Interviewer: The target is the PqqA binding protein from Hyphomicrobiales.

Target sequence: MSGEAPPLSPAVVPRLPRGVRFSRDEARGRFVLLAPERILEPDEIAVEILRRIDGEATLGEIVDQLARDFAAPREEVAADVEEFLRGLNEKGMIEL

Starting minibinder: MTAKEVVKRMKERGLPPSKEYSDEELIEKVRRLVESELFSDAGASILFGPAYKELIKEYKKELQ

The predicted pose of the binder on its target:
């Protein structure tokens, strides 16, 4: 039995569910992901992924933008972004 | 292992291609990455390079 799920379609459009916000914490000067019962501080690159989630961009477009903007191998960016989004989805913090 | 040791190993292999950081800046970036509440594999690979992803993840495991 494989513990890995099949790859996400590049056509998927991630979006934050109602009650979840990506916001700047003015007191700390850092970005946070706000959910009804938790506040989570993303790492520096997780911030860059989250800032591109606007309910309109596809996963493929987000990966393209990140790979270009950071001059990083697209295949690695795609795998790593997908893993991040699956983790958020398991927490109920993103809709895929 | 410490964040300082991680940076030493990175320097022996090479620095991330997009920027030159001082040792103090690299140490801080490593520390902040592994201490984040939402850690991403993309963080390790993009900030430092795909070759360093496993080194960063090893360090994160040791802290838990």
């Amino acid at each position: 039995m494989s513990g890995e799920a099949p790859p996400l379609s590049p056509a998927v459009v991630p979006r934050l569910p109602r009650g979840v916000r990506f916001s700047r914490d003015e007191a700390r000067g850092r970005f946070v992901l706000l959910a009804p019962e938790r506040i989570l501080e993303p790492d520096e690159i997780a911030v860059e992924i989250l800032r591109r989630i606007d309910g309109e961009a596809t996963l493929g477009e987000i990966v393209d933008q990140l790979a270009r903007d950071f001059a990083a191998p697209r295949e690695e960016v795609a795998a790593d972004v997908e893993e991040f989004l699956r983790g958020l989805n398991e927490k109920g913090m993103i809709e895929l | 292992m410490t964040a300082k040791e991680v940076v030493k190993r990175m320097k022996e292999r090479g620095l991330p291609p997009s920027k030159e950081y001082s040792d103090e800046e690299l140490i801080e970036k490593v520390r902040r990455l592994v201490e984040s509440e939402l850690f991403s594999d993309a963080g390790a690979s993009i900030l430092f390079g795909p070759a360093y992803k496993e080194l960063i993840k090893e360090y994160k495991k040791e802290l838990q």

Designer: All structures and effects on binding here are computed, and none has been measured.

Interviewer: The first variant is K29Y. What does that lysine do, and what happens without it?

Designer: K29, in the binder's second helix, forms a salt bridge with target E44. With tyrosine, predicted affinity falls sharply, and no reliable binding pose emerges. The likely cost is the charge pair, which a neutral ring cannot supply.

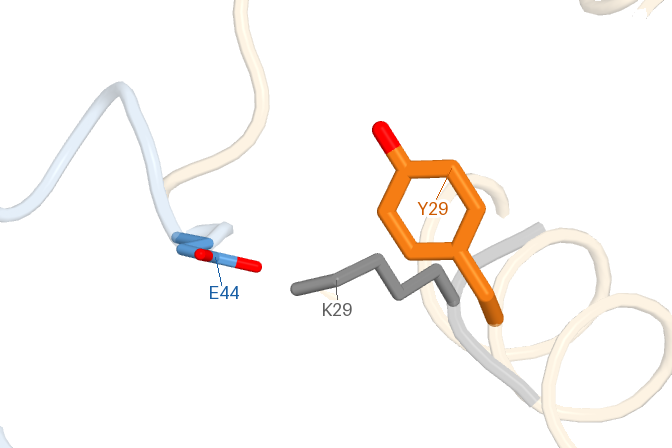
K29Y is laid onto the starting pose near target E44, with the old side chain gray, the new one orange and the target residue blue. These views use one predicted model apiece and draw its polar contacts as dashes; some don't hold up in repeat predictions, and the text doesn't count them.

Interviewer: Back on the starting design, what about S40T?

Designer: Binder S40 sits in a loop, hydrogen bonding to target D43 through both backbone and side chain and resting against target F84. The calculation strongly disfavors threonine and leaves the binding mode uncertain. The hydroxyl survives, so the extra methyl group may crowd the site or strain the loop.

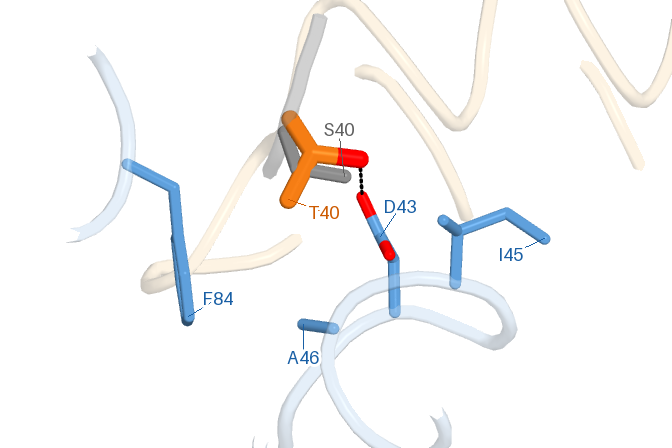
S40T is shown with target D43, I45, A46 and F84.

Interviewer: How do S45Y and K53A fare together?

Designer: S45, in the binder's third helix, hydrogen bonds to target D80, while K53, in the fourth, forms salt bridges with target E76 and D80. This is a far poorer predicted binder, with no dependable pose. Both partners of that acidic patch change at once, so neither mutation can be blamed alone.

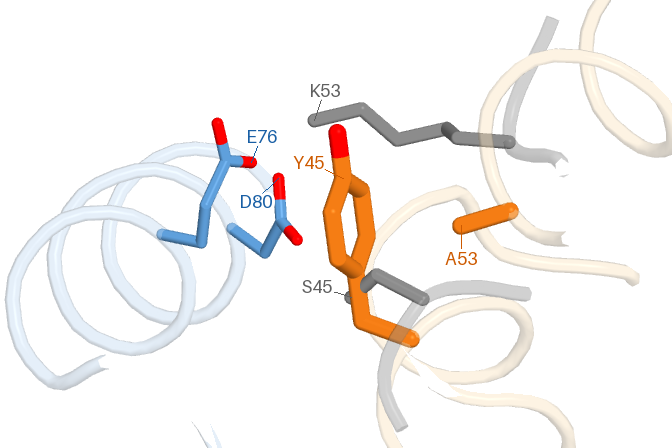
S45Y and K53A are overlaid on the starting pose beside target E76 and D80.

Interviewer: And K53R by itself?

Designer: It keeps the positive charge that pairs with target E76 and D80. Predicted affinity drops steeply, and the binder cannot be placed with confidence. Charge alone seems insufficient, perhaps because arginine's broad, flat tip needs a different geometry.

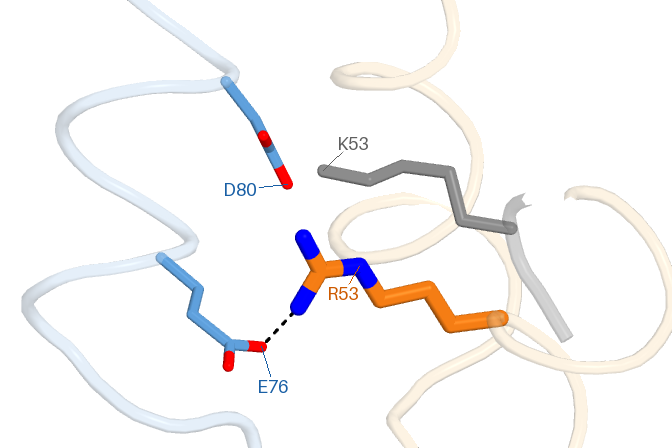
K53R appears with target E76 and D80.

Interviewer: What does K29E do?

Designer: It reverses the charge of the lysine paired with target E44, and is expected to hurt badly. No clear pose results, but two neighboring carboxylates would probably repel. As with tyrosine, the positive partner is gone.

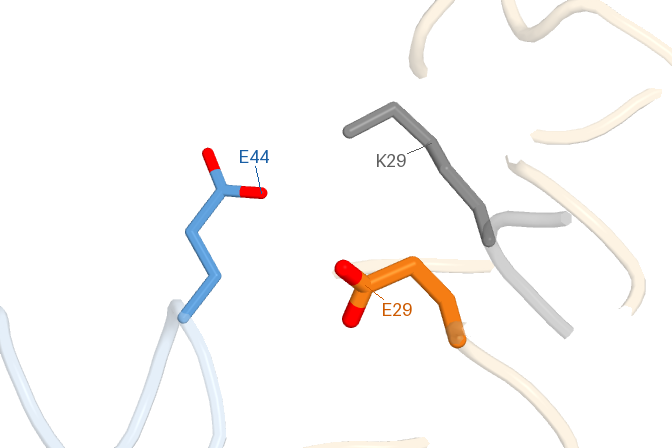
K29E is drawn beside target E44.

Interviewer: What about combining E37A and S40D?

Designer: Both lie in the binder's loop. E37 leans on target L40 and hydrogen bonds with the backbone of target E41, while S40 holds target D43. The pair is heavily disfavored, and its placement is unresolved. An aspartate next to target D43 could be repelled, though that cannot be separated from the effect of the alanine.

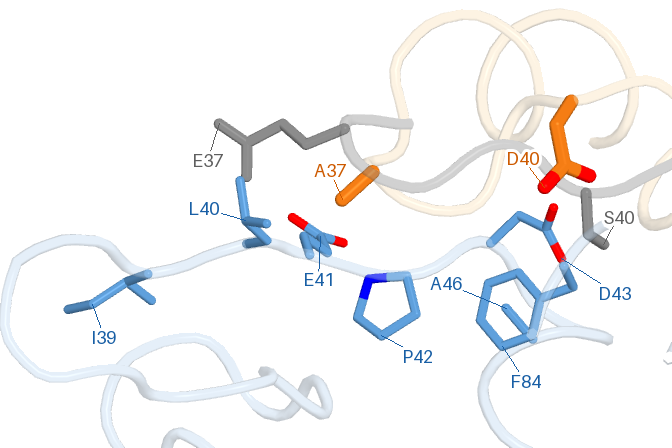
E37A and S40D are laid onto the starting pose near target L40, E41, D43 and F84.

Interviewer: And E37R alone?

Designer: This replaces the acidic side chain beside target L40 and E41 with a longer, basic one. Predicted affinity falls a long way, with no trustworthy pose. Arginine may be unable to reproduce glutamate's hydrogen bond to the target backbone.

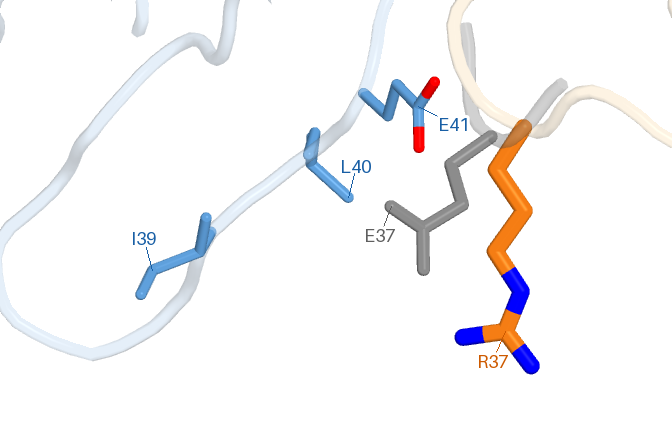
E37R is superimposed on the starting pose with target I39, L40 and E41.

Interviewer: What happens with K60R?

Designer: K60, in the binder's fourth helix, has no steady contact with the target. The variant is a far better predicted binder and becomes the baseline. Arginine makes no steady contact either, and binder P50 loses its packing against target P73. These contacts do not explain the gain.

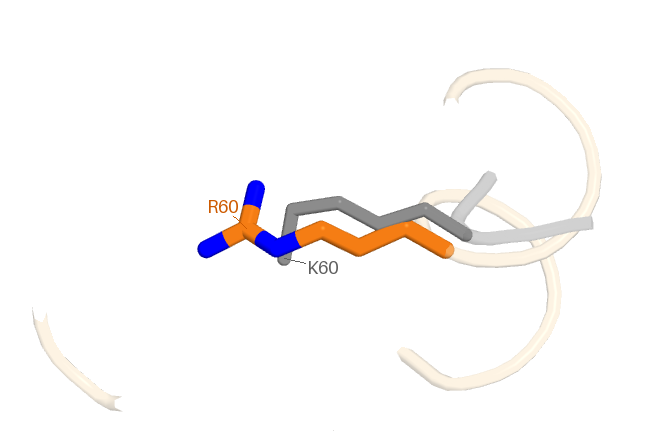
K60R is shown with no target residue near enough to draw.

Interviewer: Then how about the same exchange elsewhere, K8R?

Designer: K8 is in the binder's first helix, also without a lasting target contact. Predicted affinity is essentially unchanged, so the mutation is not kept. Arginine preserves the charge and likewise stays off the target.

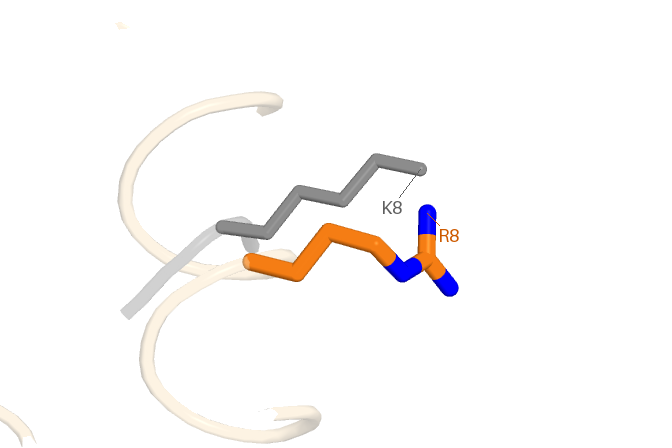
K8R is pictured without any nearby target residue.

Interviewer: What does the calculation make of S45H?

Designer: The mutation removes the serine hydroxyl that bonds to target D80, and it is strongly disfavored. No reliable complex emerges. Together with the earlier variant containing S45Y, this suggests that a ring fits poorly where a small hydrogen bond donor sits.

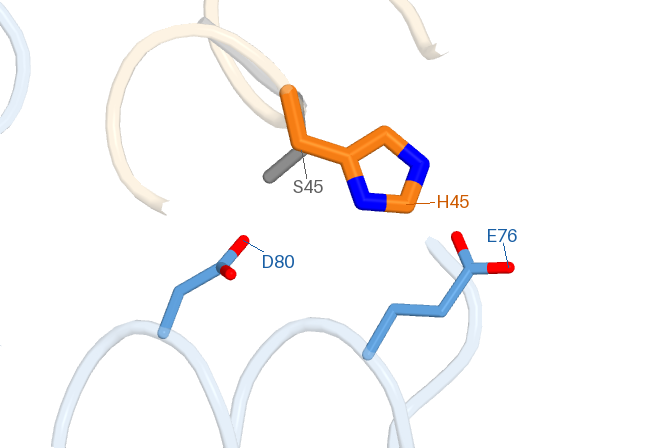
S45H appears beside target E76 and D80.

Interviewer: And Y52N?

Designer: Y52, in the binder's fourth helix, makes no consistent target contact. Predicted affinity rises, and Y52N joins K60R in the baseline. Asparagine has no steady partner on the target either. An indirect effect on neighboring binder K53 is conceivable, but the contacts offer no explanation.

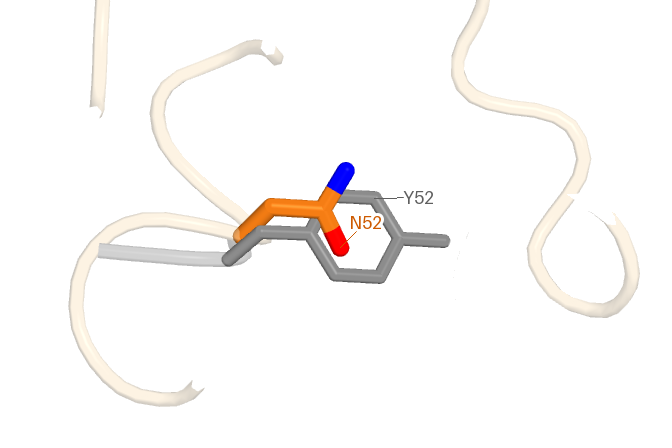
Y52N is shown with no target residue in drawing range.

Interviewer: What if K8R is paired with K19P?

Designer: Neither binder lysine, K8 in the first helix or K19 in a loop, steadily touches the target. The pair is expected to help, and both mutations enter the baseline. The new residues also stay off the interface. Since K8R was neutral earlier, proline stiffening the loop is a plausible reason, but no variant tests K19P alone.

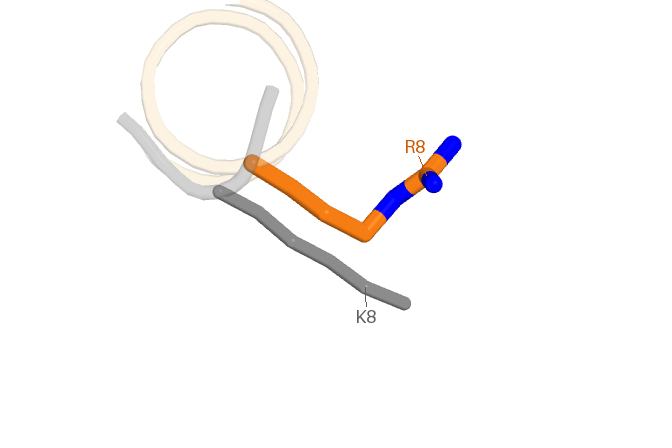
The K8R mutation of this pair is shown, with no target residue close enough to include.

Interviewer: How does P19K with S40T compare?

Designer: It restores lysine at a position off the interface and replaces the serine that contacts target D43 and F84. The modelled interface deteriorates greatly. Threonine keeps the hydrogen bonds and packs against target D43, A46 and F84, while binder L38 gains contact with target L33, and binder L47 with target E44. More contact need not mean a better fit. S40T was already disfavored alone, possibly through crowding, though losing the proline may contribute.

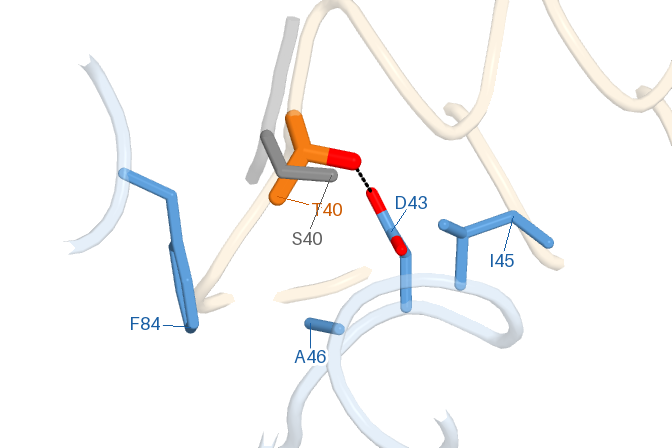
The S40T mutation is drawn among target D43, I45, A46 and F84.

Interviewer: What about L33N in the binder's second helix?

Designer: That leucine rests against target D43. With asparagine, predicted affinity falls sharply. The new side chain touches target D43 and E44 and hydrogen bonds to the latter's backbone, and binder S36 gains a bond to the backbone of target D43. Other packing appears too, but binder L38 loses target F84 and binder I46 loses target V77. The additions probably fail to repay that lost hydrophobic packing.

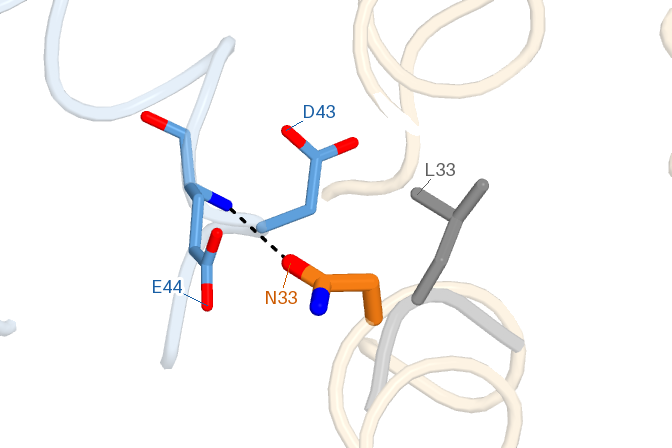
L33N is shown next to target D43 and E44.

Interviewer: And F39R?

Designer: F39, in the binder's loop, only grazes target D43 and F84. The variant is a much poorer predicted binder, with no settled pose. Such light contacts hardly explain that, so the ring may instead help hold the loop in shape.

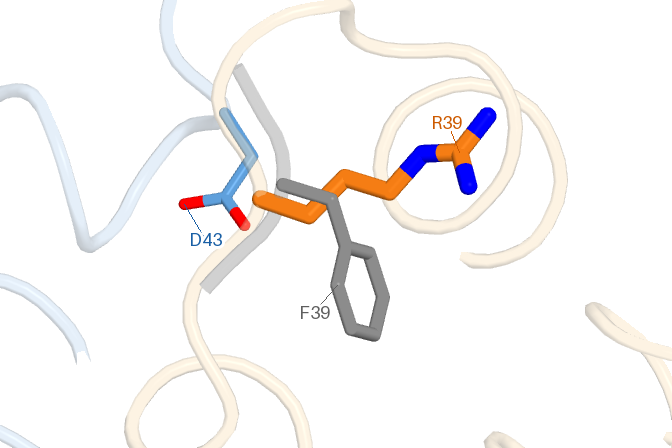
F39R appears with target D43.

Interviewer: What comes of D41H together with K53R?

Designer: In the baseline, D41 of the binder's third helix touches target D80 and lies close to the like charges of target D80 and E83. Binder K53 pairs with target D80. The combination is expected to hurt considerably. Histidine hydrogen bonds to target E83 and arginine bridges to target D80 and E83, but binder E37 stops packing against target E41, and binder I46 loses target V77. Better charge matching may come at the expense of fit. K53R was disfavored alone, so the effect of D41H remains unknown.

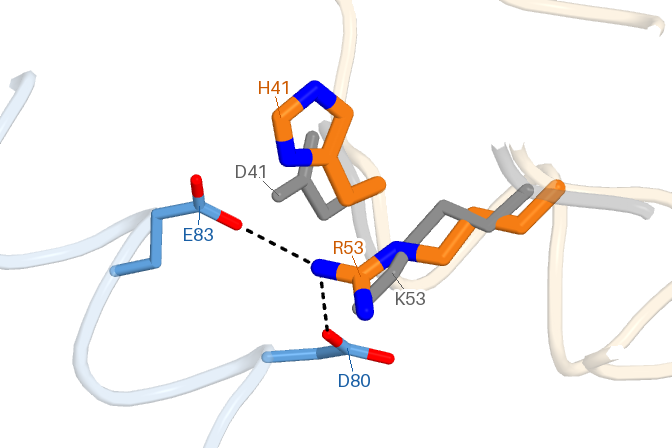
D41H and K53R are drawn with target D80 and E83.

Interviewer: How does I46A turn out?

Designer: I46, in the binder's third helix, nestles against target I45, F70 and V77. Predicted affinity plunges, and the binder has no well-defined placement. Alanine is presumably too short to fill this hydrophobic patch.

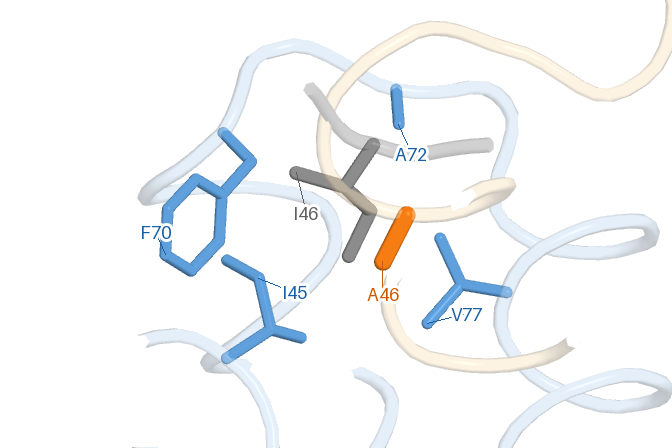
I46A is shown among target I45, F70, A72 and V77.

Interviewer: And L38T with K53P?

Designer: L38, in the binder's loop, contacts target L40, P42, F84 and L88, and its backbone hydrogen bonds to those of target E41 and D43. Binder K53 supplies the salt bridge to target D80. The calculation strongly disfavors the pair and gives no dependable pose. Threonine offers less hydrophobic surface, while proline removes a charge and may distort the fourth helix. Either could be responsible.

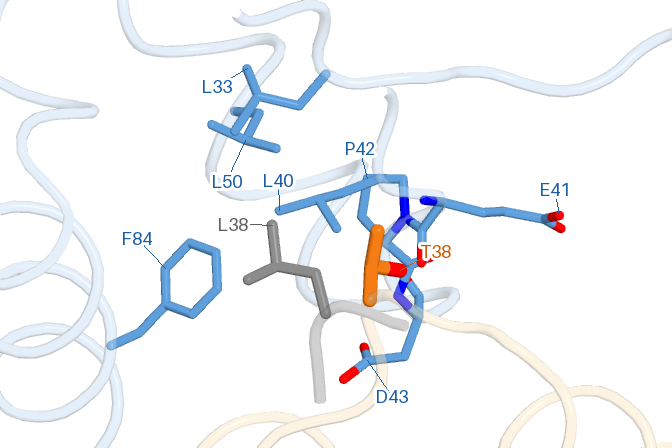
L38T is laid onto the baseline pose near target L33, L40, P42 and F84.

Interviewer: Which design comes out best overall?

Designer: The one carrying K8R, K19P, Y52N and K60R. It is a far better predicted binder than the start and has a confidently modelled interface, although none of these mutations makes a steady target contact.

Final sequence: MTAKEVVRRMKERGLPPSPEYSDEELIEKVRRLVESELFSDAGASILFGPANKELIKEYRKELQ

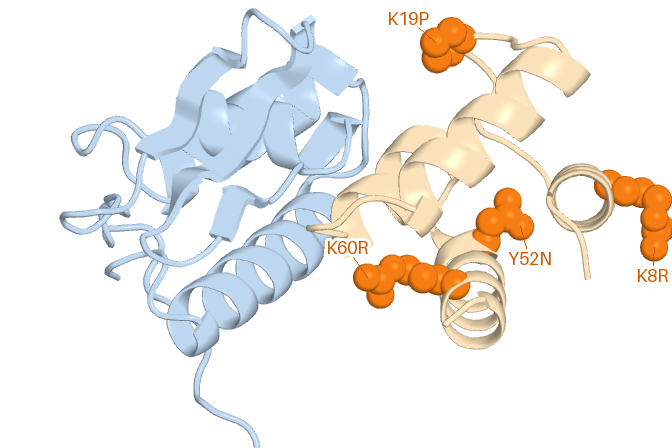
The final complex shows the target in pale blue and the binder in pale orange, with side chains that differ from the start as orange spheres.

Interviewer: So what does this target want from a binder?

Designer: The predictions favor a loop that pairs its backbone with target E41 and D43, with glutamate at binder position 37 and a small serine at 40. They favor substantial hydrophobic side chains at two sites: binder L38 against target L40, P42, F84 and L88, and binder I46 against target I45, F70 and V77. The case for L38 rests mainly on its contacts, since it is never changed alone. Leucine at binder position 33 and phenylalanine at 39 are also preferred to the polar replacements tried.

Around these sites the target is acidic, and the calculation favors binder K29 opposite target E44, with binder S45 and K53 opposite target D80. It disfavors removing the charge at 29, enlarging either serine, shortening the isoleucine, or putting arginine at 37 or 53. New polar contacts are not favored where hydrophobic packing is lost along the way. The predicted gains come from keeping the contact residues intact and changing positions outside the interface.